Designing a nanobody against a DUF6455 protein from Shimia

The target is a DUF6455 domain-containing protein from Shimia, and the sequence used here may be just one domain of it. The site is mostly helical, with hydrophobic side chains lying among charged and polar ones.

Target sequence: MPDIAKMKRHASLVDTAAARLGIDLEEQALSGALRFDEISDAVLKCMSCTNPDDCAHWLSRNEPVAESPPVYCRNKSLMRRLKEVPA

Starting nanobody: QVQLQESGGGLVQAGGSLRLSCAASGSSFYIYAAGWYRQAPGKLRELVAAILVYDNTFYADSVKGRFTISRDNAKNTVYLQMNSLKAEDTAVYYCNASILIDDGTRSYWGQGTQVTVSS

Predicted structure:
Amino acid sequence: MPDIAKMKRHASLVDTAAARLGIDLEEQALSGALRFDEISDAVLKCMSCTNPDDCAHWLSRNEPVAESPPVYCRNKSLMRRLKEVPA
Amino acid sequence: QVQLQESGGGLVQAGGSLRLSCAASGSSFYIYAAGWYRQAPGKLRELVAAILVYDNTFYADSVKGRFTISRDNAKNTVYLQMNSLKAEDTAVYYCNASILIDDGTRSYWGQGTQVTVSS
Repeated sequence: MPDIAKMKRHASLVDTAAARLGIDLEEQALSGALRFDEISDAVLKCMSCTNPDDCAHWLSRNEPVAESPPVYCRNKSLMRRLKEVPA
Repeated sequence: QVQLQESGGGLVQAGGSLRLSCAASGSSFYIYAAGWYRQAPGKLRELVAAILVYDNTFYADSVKGRFTISRDNAKNTVYLQMNSLKAEDTAVYYCNASILIDDGTRSYWGQGTQVTVSS
């Protein structure tokens, strides 16, 4: 059974990682570029990540918008897709 | 298998309120995220409200300030409180829920409930 605290942590990691890449997941879902259920899938994929502490450290740095997520990110394909979606 | 049942739709006068419910039934599970979509005749289905596992909520601009999504995981139910209803809110409303069950995640849709707002 999933840990609720772990779910909350990984939902935050996904949202923050998307934002670091210049992606607003809420806007993407509202515009139709992303289905709502893809957000839930992304959270669960992130929960299977073996490097959440490294991801959190990457996100804690105050850096400009990044070009890509860490190579271990389970959601890198989704992020790449959303980063390249035309308006 | 999991089934989502929507209820609370109907005919209401402009300015009125409705509360939609989306109750999940089936095996042991947890609703970790949910959204309400609507589809008016001749239009594409659109997301109007969502609630994430972190209790973060967001809304389409057209309903912001009037609609409120909430979740009660003890009851396996998602709600949409719709206030200050307008004629343009007339649509079939669909619940979509992301549910964690024994062998992973699945996304489910309700059958839809009609909301009709008369002027």

All structures and effects on binding described here are computed rather than measured. Numbering runs sequentially along each chain, not by an antibody scheme.

At the start, nanobody A33, Y37, L47 and A50 surround target F36. Nanobody Y30, Y32 and V53 meet target M7, Y54 lies against target K8 and A11, and F58 covers target E26, A29 and L30. Each step makes substitutions in the parent sequence, meaning the best nanobody so far, and is compared with it.

1. What does A34V do in CDR1? It is predicted to weaken binding. A34 only grazes target F36, and valine keeps no steady contact. The nanobody shifts, gaining contacts such as L100 with target D37 but losing others, including Y37 with target F36. The branched side chain may disturb how the loop sits. The parent sequence stays.

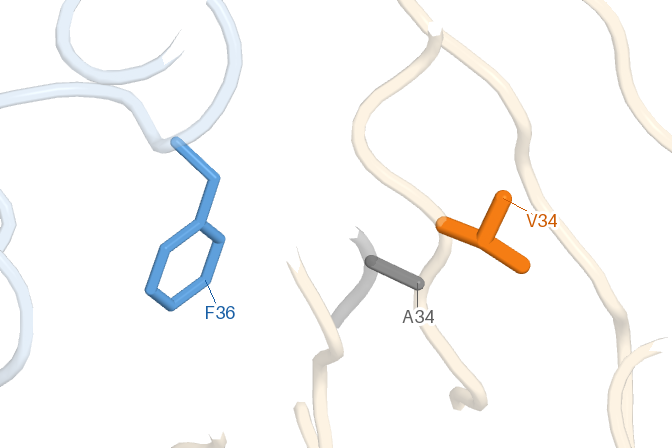
A34V is shown near target F36, with the old side chain in gray, the new one in orange and target residues in blue. Only one of the repeated predictions is pictured each time, with dashes for its possible hydrogen bonds; the description keeps to bonds found in a majority of the models.

2. How does S28Y+A50I, in CDR1 and CDR2, fare? The pair is predicted to destabilize the complex and is dropped. S28 has no lasting contact, whereas A50 sits against target F36. The variant cannot be placed reliably, so its contacts are unknown. Isoleucine may crowd the target ring, though S28Y could also contribute.

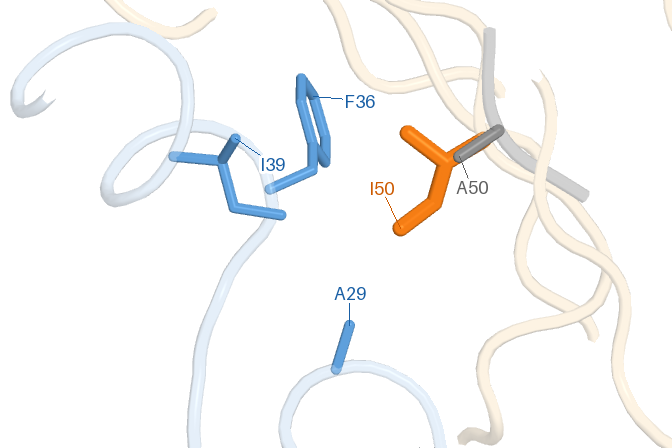
A50I is shown with target A29, F36 and I39.

3. What follows from Y30S+A34W in CDR1? Binding is predicted to weaken greatly, and the pair is discarded. No dependable binding position emerges. Serine removes the ring that meets target M7, while tryptophan adds bulk where even valine is unfavorable. Either could be responsible.

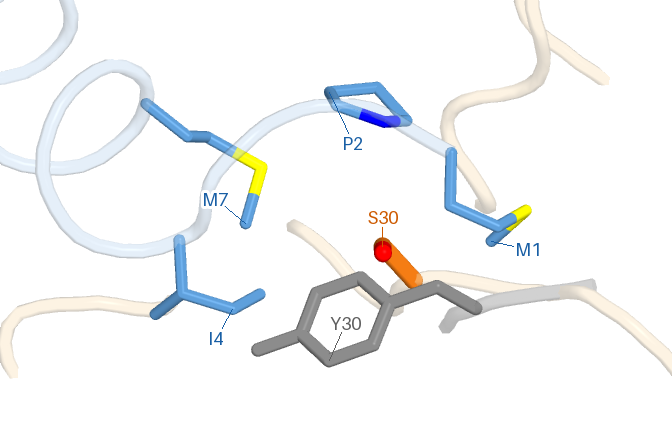
Y30S is shown with target M1, P2, I4 and M7.

4. What about Y30L alone? Predicted binding is essentially unchanged. Leucine rests against target M1 where tyrosine meets target M7, apparently trading one hydrophobic contact for another. An aromatic ring seems unnecessary here, but with no gain the parent sequence keeps Y30.

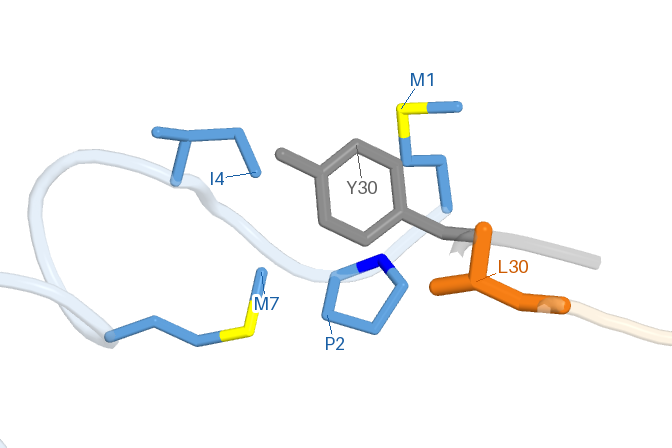
Y30L is shown with target M1, P2, I4 and M7.

5. What is the effect of N96A+L100V in CDR3? The complex is predicted to be about as stable as before. N96 skims target F36 and D37, and L100 skims target P2. Alanine now settles against target F36, and valine against target P2 and M7. These closer contacts bring no evident benefit, and the pair is not kept.

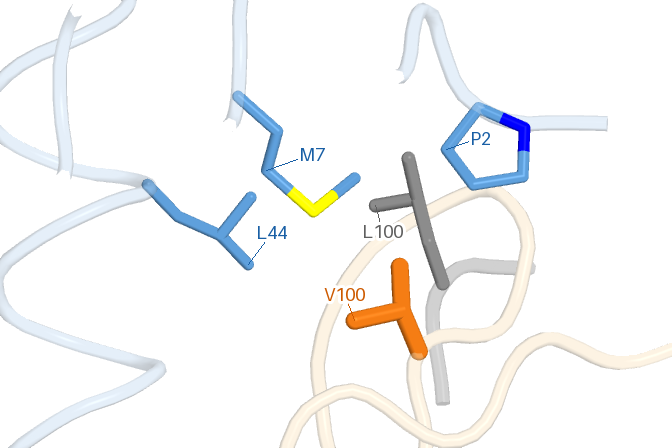
L100V is shown with target P2, M7 and L44.

6. How does F58L+S107F, in CDR2 and CDR3, compare? It is predicted to weaken binding and is set aside. The variant's placement is uncertain. Leucine may cover target E26, A29 and L30 less well than the flat ring of F58, or the new phenylalanine may fit poorly where S107 brushes target D37.

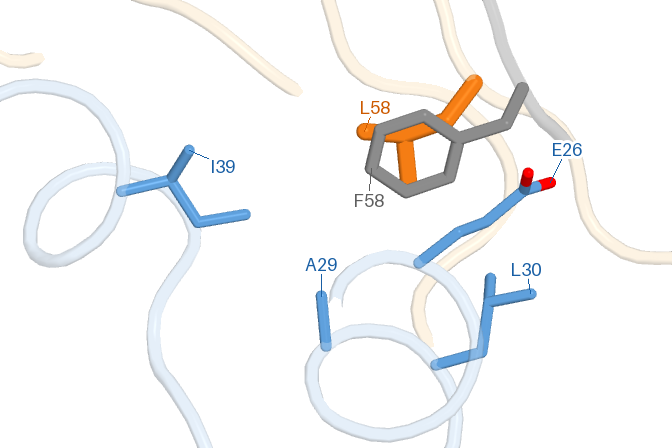
F58L is shown with target E26, A29, L30 and I39.

7. What happens with Y32F+G35D in CDR1? A large destabilization is predicted, so neither is retained. No reliable arrangement is found. Y32F preserves the ring that meets target M7 and L44, whereas G35D puts a charge where glycine lies close to target F36. Burying that charge is a plausible cost, but the substitutions are not tested separately.

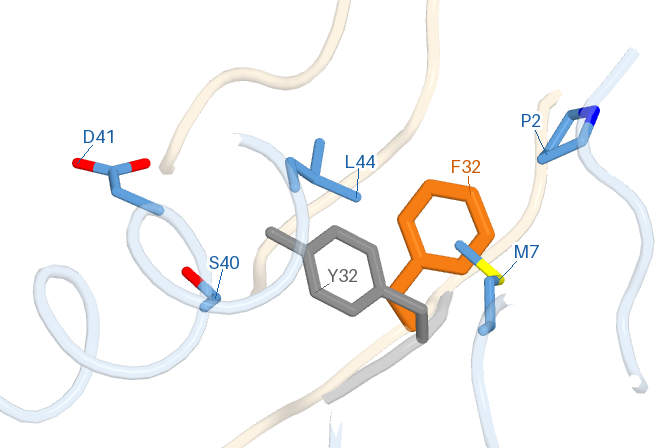
Y32F is shown with target P2, M7, S40, D41 and L44, with the variant laid onto the earlier design's pose.

8. What does F58M+T105V, in CDR2 and CDR3, bring? The pair is predicted to destabilize the complex. Valine touches target L44 just as threonine does. Methionine keeps target E26 and A29 but loses L30, and the hydrogen bond from nanobody N56 to target E26 disappears. Poorer coverage of this patch may explain the result. The parent sequence is unchanged.

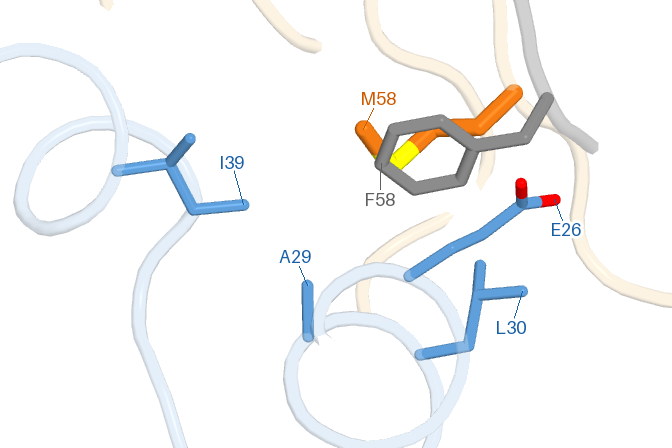
F58M is shown with target E26, A29, L30 and I39.

9. How does A33D+Y59F, in CDR1 and CDR2, perform? It is predicted to strengthen binding and becomes the parent sequence. Aspartate keeps alanine's contact with target F36 and adds a hydrogen bond to target S40. Position 59 only brushes target L30 with either ring, and nanobody T105 loses target L44. The new hydrogen bond is an attractive explanation, although the gain belongs to the pair.

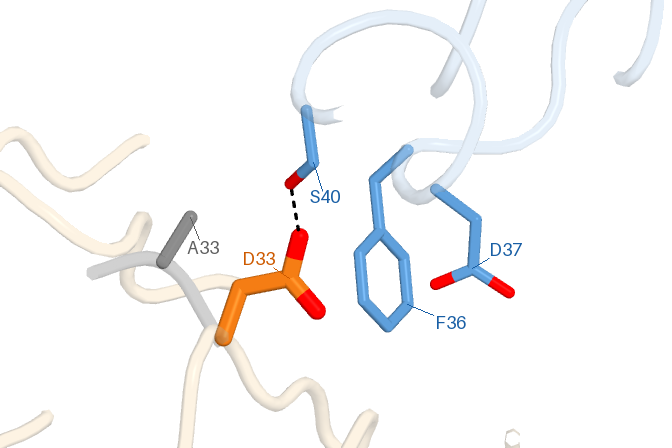
A33D is shown with target F36, D37 and S40.

10. What comes of Y32S+F58T, in CDR1 and CDR2? Weaker binding is predicted, and the pair is dropped. Y32 now lies against target M7 and S40; serine hydrogen-bonds to S40 but gives up M7. Threonine keeps target E26 and L30 but loses A29. The nanobody shifts, bringing Y30 against target I4 and M7 and drawing N96 off target F36. The new contacts apparently cannot make up for the lost rings.

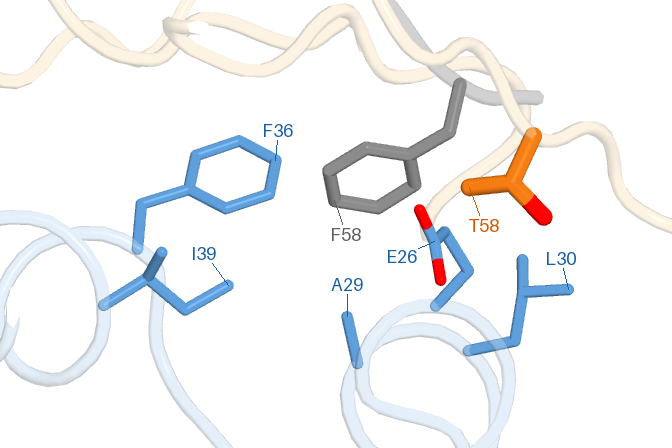
F58T is shown with target E26, A29, L30, F36 and I39.

11. And Y32G+L52Q, in CDR1 and CDR2? This is predicted to destabilize the complex and is not carried forward. Glycine loses the contacts with target M7 and S40. L52 lightly touches target F36 and I39, and glutamine only I39. The nanobody moves and finds other contacts, including a hydrogen bond from S98 to target S40, but the loss of hydrophobic surface probably outweighs them.

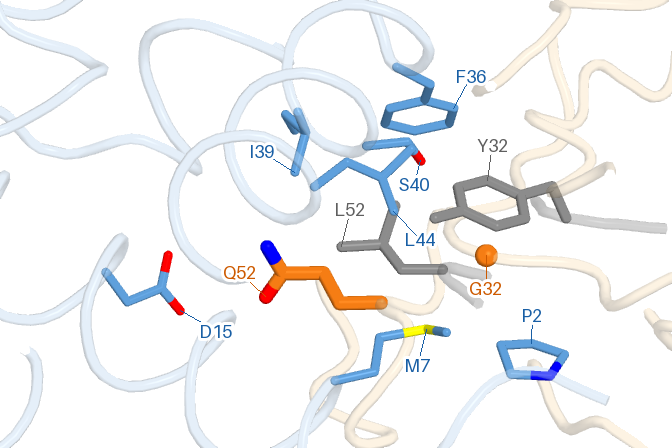
Y32G+L52Q is shown with target P2, M7, D15, F36, I39, S40 and L44.

12. What does S98E do in CDR3? The substitution is predicted to weaken binding. Serine only grazes target D37, whereas glutamate presses against it, bringing negative charges together. Nanobody K64 gains a salt bridge to target E26, but L47 loses target A29, and F58 loses target A29 and L30. Repulsion is the likely cause, and S98 stays.

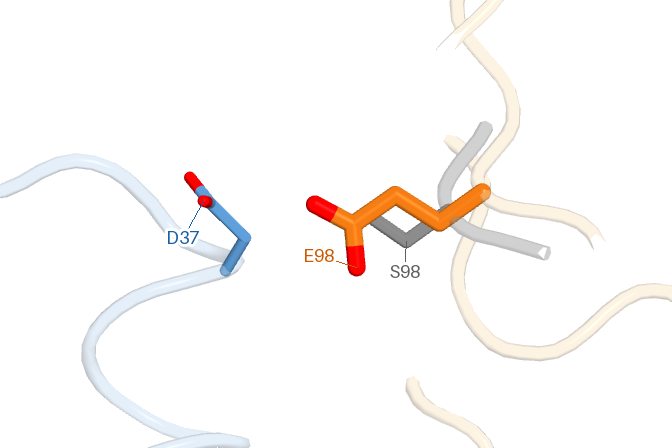
S98E is shown with target D37.

13. How does G35S+Y54R, in CDR1 and CDR2, turn out? The complex is predicted to be much less stable, and the pair is discarded. The variant has no trustworthy placement. Y54 lies against target K8 and A11, with a backbone hydrogen bond to K8, so arginine could be repelled by that lysine. Serine may also crowd the space that G35 leaves beside target F36.

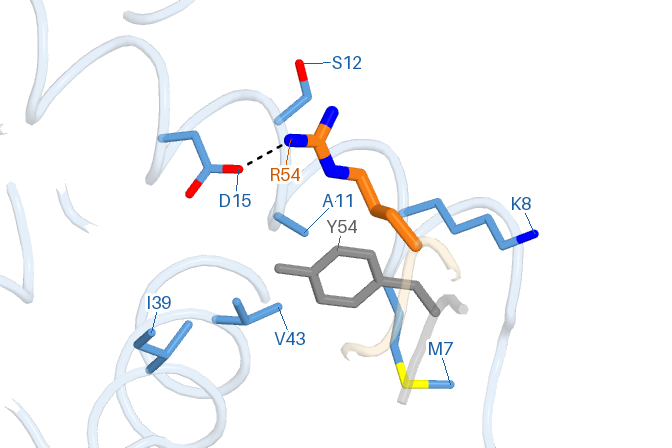
Y54R is shown with target M7, K8, A11, S12, D15, I39 and V43.

14. What is the result of D33W+A50L, in CDR1 and CDR2? It is predicted to weaken binding sharply, so the parent sequence stands. The nanobody cannot be positioned with confidence. Both original residues touch target F36, and both replacements are larger, which suggests crowding. Tryptophan also removes the carboxylate that hydrogen-bonds to target S40.

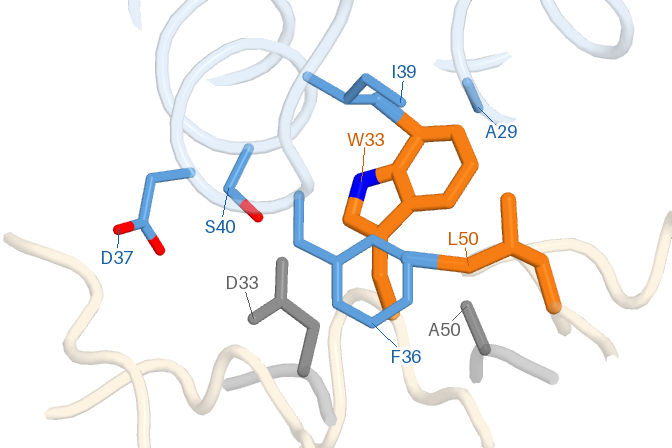
D33W+A50L is shown with target A29, F36, D37, I39 and S40.

15. What about D33G+F58Y, in CDR1 and CDR2? The pair is predicted to destabilize the complex severely and is dropped. Its binding position is unresolved. Glycine removes the side chain that meets target F36 and S40, while tyrosine adds a hydroxyl to the ring covering target E26, A29 and L30. Their separate costs are unknown.

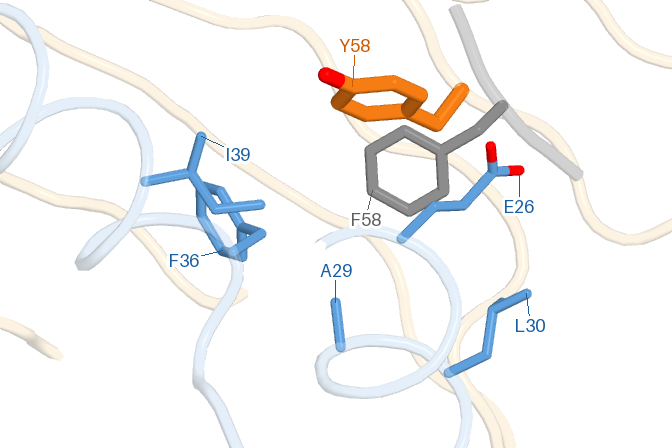
F58Y is shown with target E26, A29, L30, F36 and I39.

16. What happens with F58S+F59L in CDR2? Binding is predicted to be far weaker, and neither is kept. Again no reliable model of the complex results. F59 hardly reaches target L30, so the stronger suspect is F58S, which takes away most of the side chain covering target E26, A29 and L30.

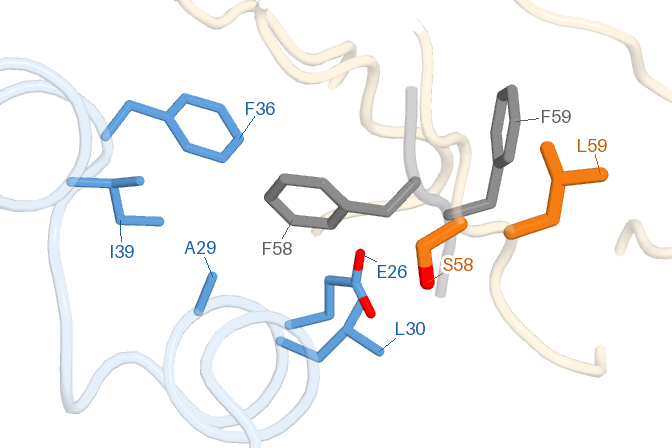
F58S+F59L is shown with target E26, A29, L30, F36 and I39.

17. How does Y32L+T105I, in CDR1 and CDR3, fare? It is predicted to stabilize the complex, and both enter the parent sequence. Leucine preserves the contacts with target M7 and S40. T105 only skims target D41, but isoleucine lies along target D37, S40, D41 and L44. Nanobody Y30 gains target P2 and I4, and D33 adds a hydrogen bond to the backbone of target S40. The pair seems to fit more closely against this helix.

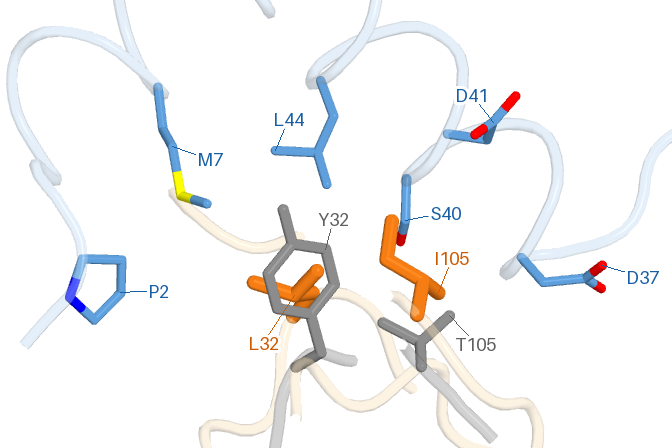
Y32L+T105I is shown with target P2, M7, D37, S40, D41 and L44.

18. What does Y54D do in CDR2? It is predicted to strengthen binding and is carried forward. Aspartate keeps the contacts with target K8 and A11, although tyrosine's hydrogen bond to target D15 goes, as does the contact between nanobody S107 and target D37. The contacts alone do not explain the gain. A negative charge near target K8 may help, but no salt bridge is seen.

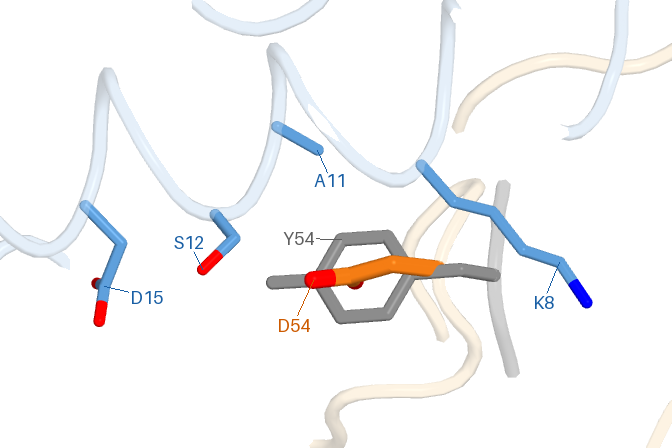
Y54D is shown with target K8, A11, S12 and D15.

19. What follows from S98T+S107D in CDR3? The pair is predicted to destabilize the complex greatly and is discarded. S98 now touches target F36 and D37 and hydrogen-bonds to target S40. Threonine stays against D37 and S40 but loses F36 and the hydrogen bond. Aspartate at 107 brings a like charge close to target D37, and nanobody I105 loses target D37 and D41. Repulsion and lost contacts may both contribute.

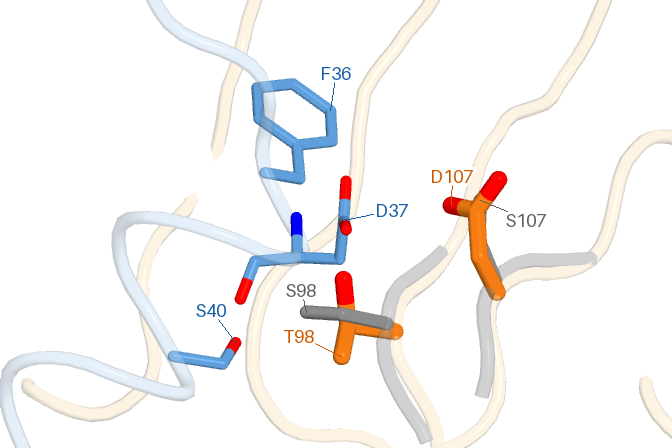
S98T+S107D is shown with target F36, D37 and S40.

The best design overall comes from step 18 and carries Y32L+D-for-A at position 33 in CDR1, Y54D+Y59F in CDR2 and T105I in CDR3. It is predicted to bind far more strongly than the starting nanobody, and its interface is modelled with confidence.

Final nanobody: QVQLQESGGGLVQAGGSLRLSCAASGSSFYILDAGWYRQAPGKLRELVAAILVDDNTFFADSVKGRFTISRDNAKNTVYLQMNSLKAEDTAVYYCNASILIDDGIRSYWGQGTQVTVSS

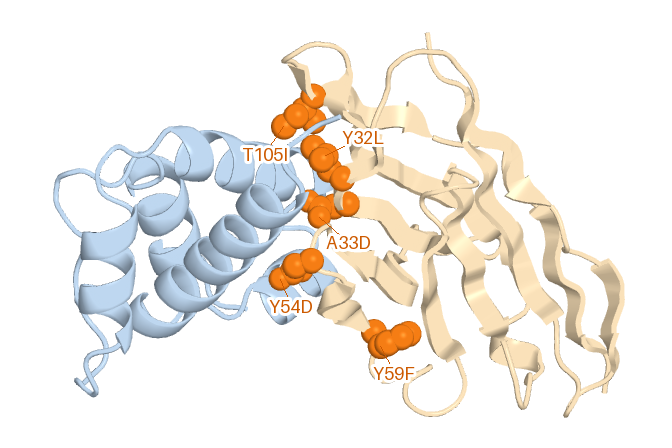
The whole final complex is shown with the target in pale blue, the nanobody in pale orange and the side chains that differ from the start as orange spheres.

What does this target want from a binder? The predictions favor a close enclosure for target F36, formed by nanobody D33, Y37, L47, A50, N96 and S98. They also favor small residues at nanobody positions 34, 35 and 50. Every variant enlarging one of these fares worse, though only A34V is tested alone. Beside this enclosure, target S40 takes hydrogen bonds from the short polar side chains of nanobody D33 and S98.

Around that center, the predictions favor hydrophobic coverage. Nanobody Y30, L32 and V53 gather around target M7, with leucine about as good as tyrosine at 30 when tested. Nanobody I105 reaches along the target helix from D37 to L44. Phenylalanine is preferred at nanobody position 58, finally against target L25, E26 and A29, although each of its replacements comes with another substitution.

The preferred charge depends on its surroundings. Aspartate is favored at nanobody position 54, near target K8, while acidic residues at 98 or 107 come close to target D37 and accompany weaker predicted binding. The predictions argue against adding negative charge there, crowding target F36, or cutting nanobody positions 32 and 58 down to small side chains.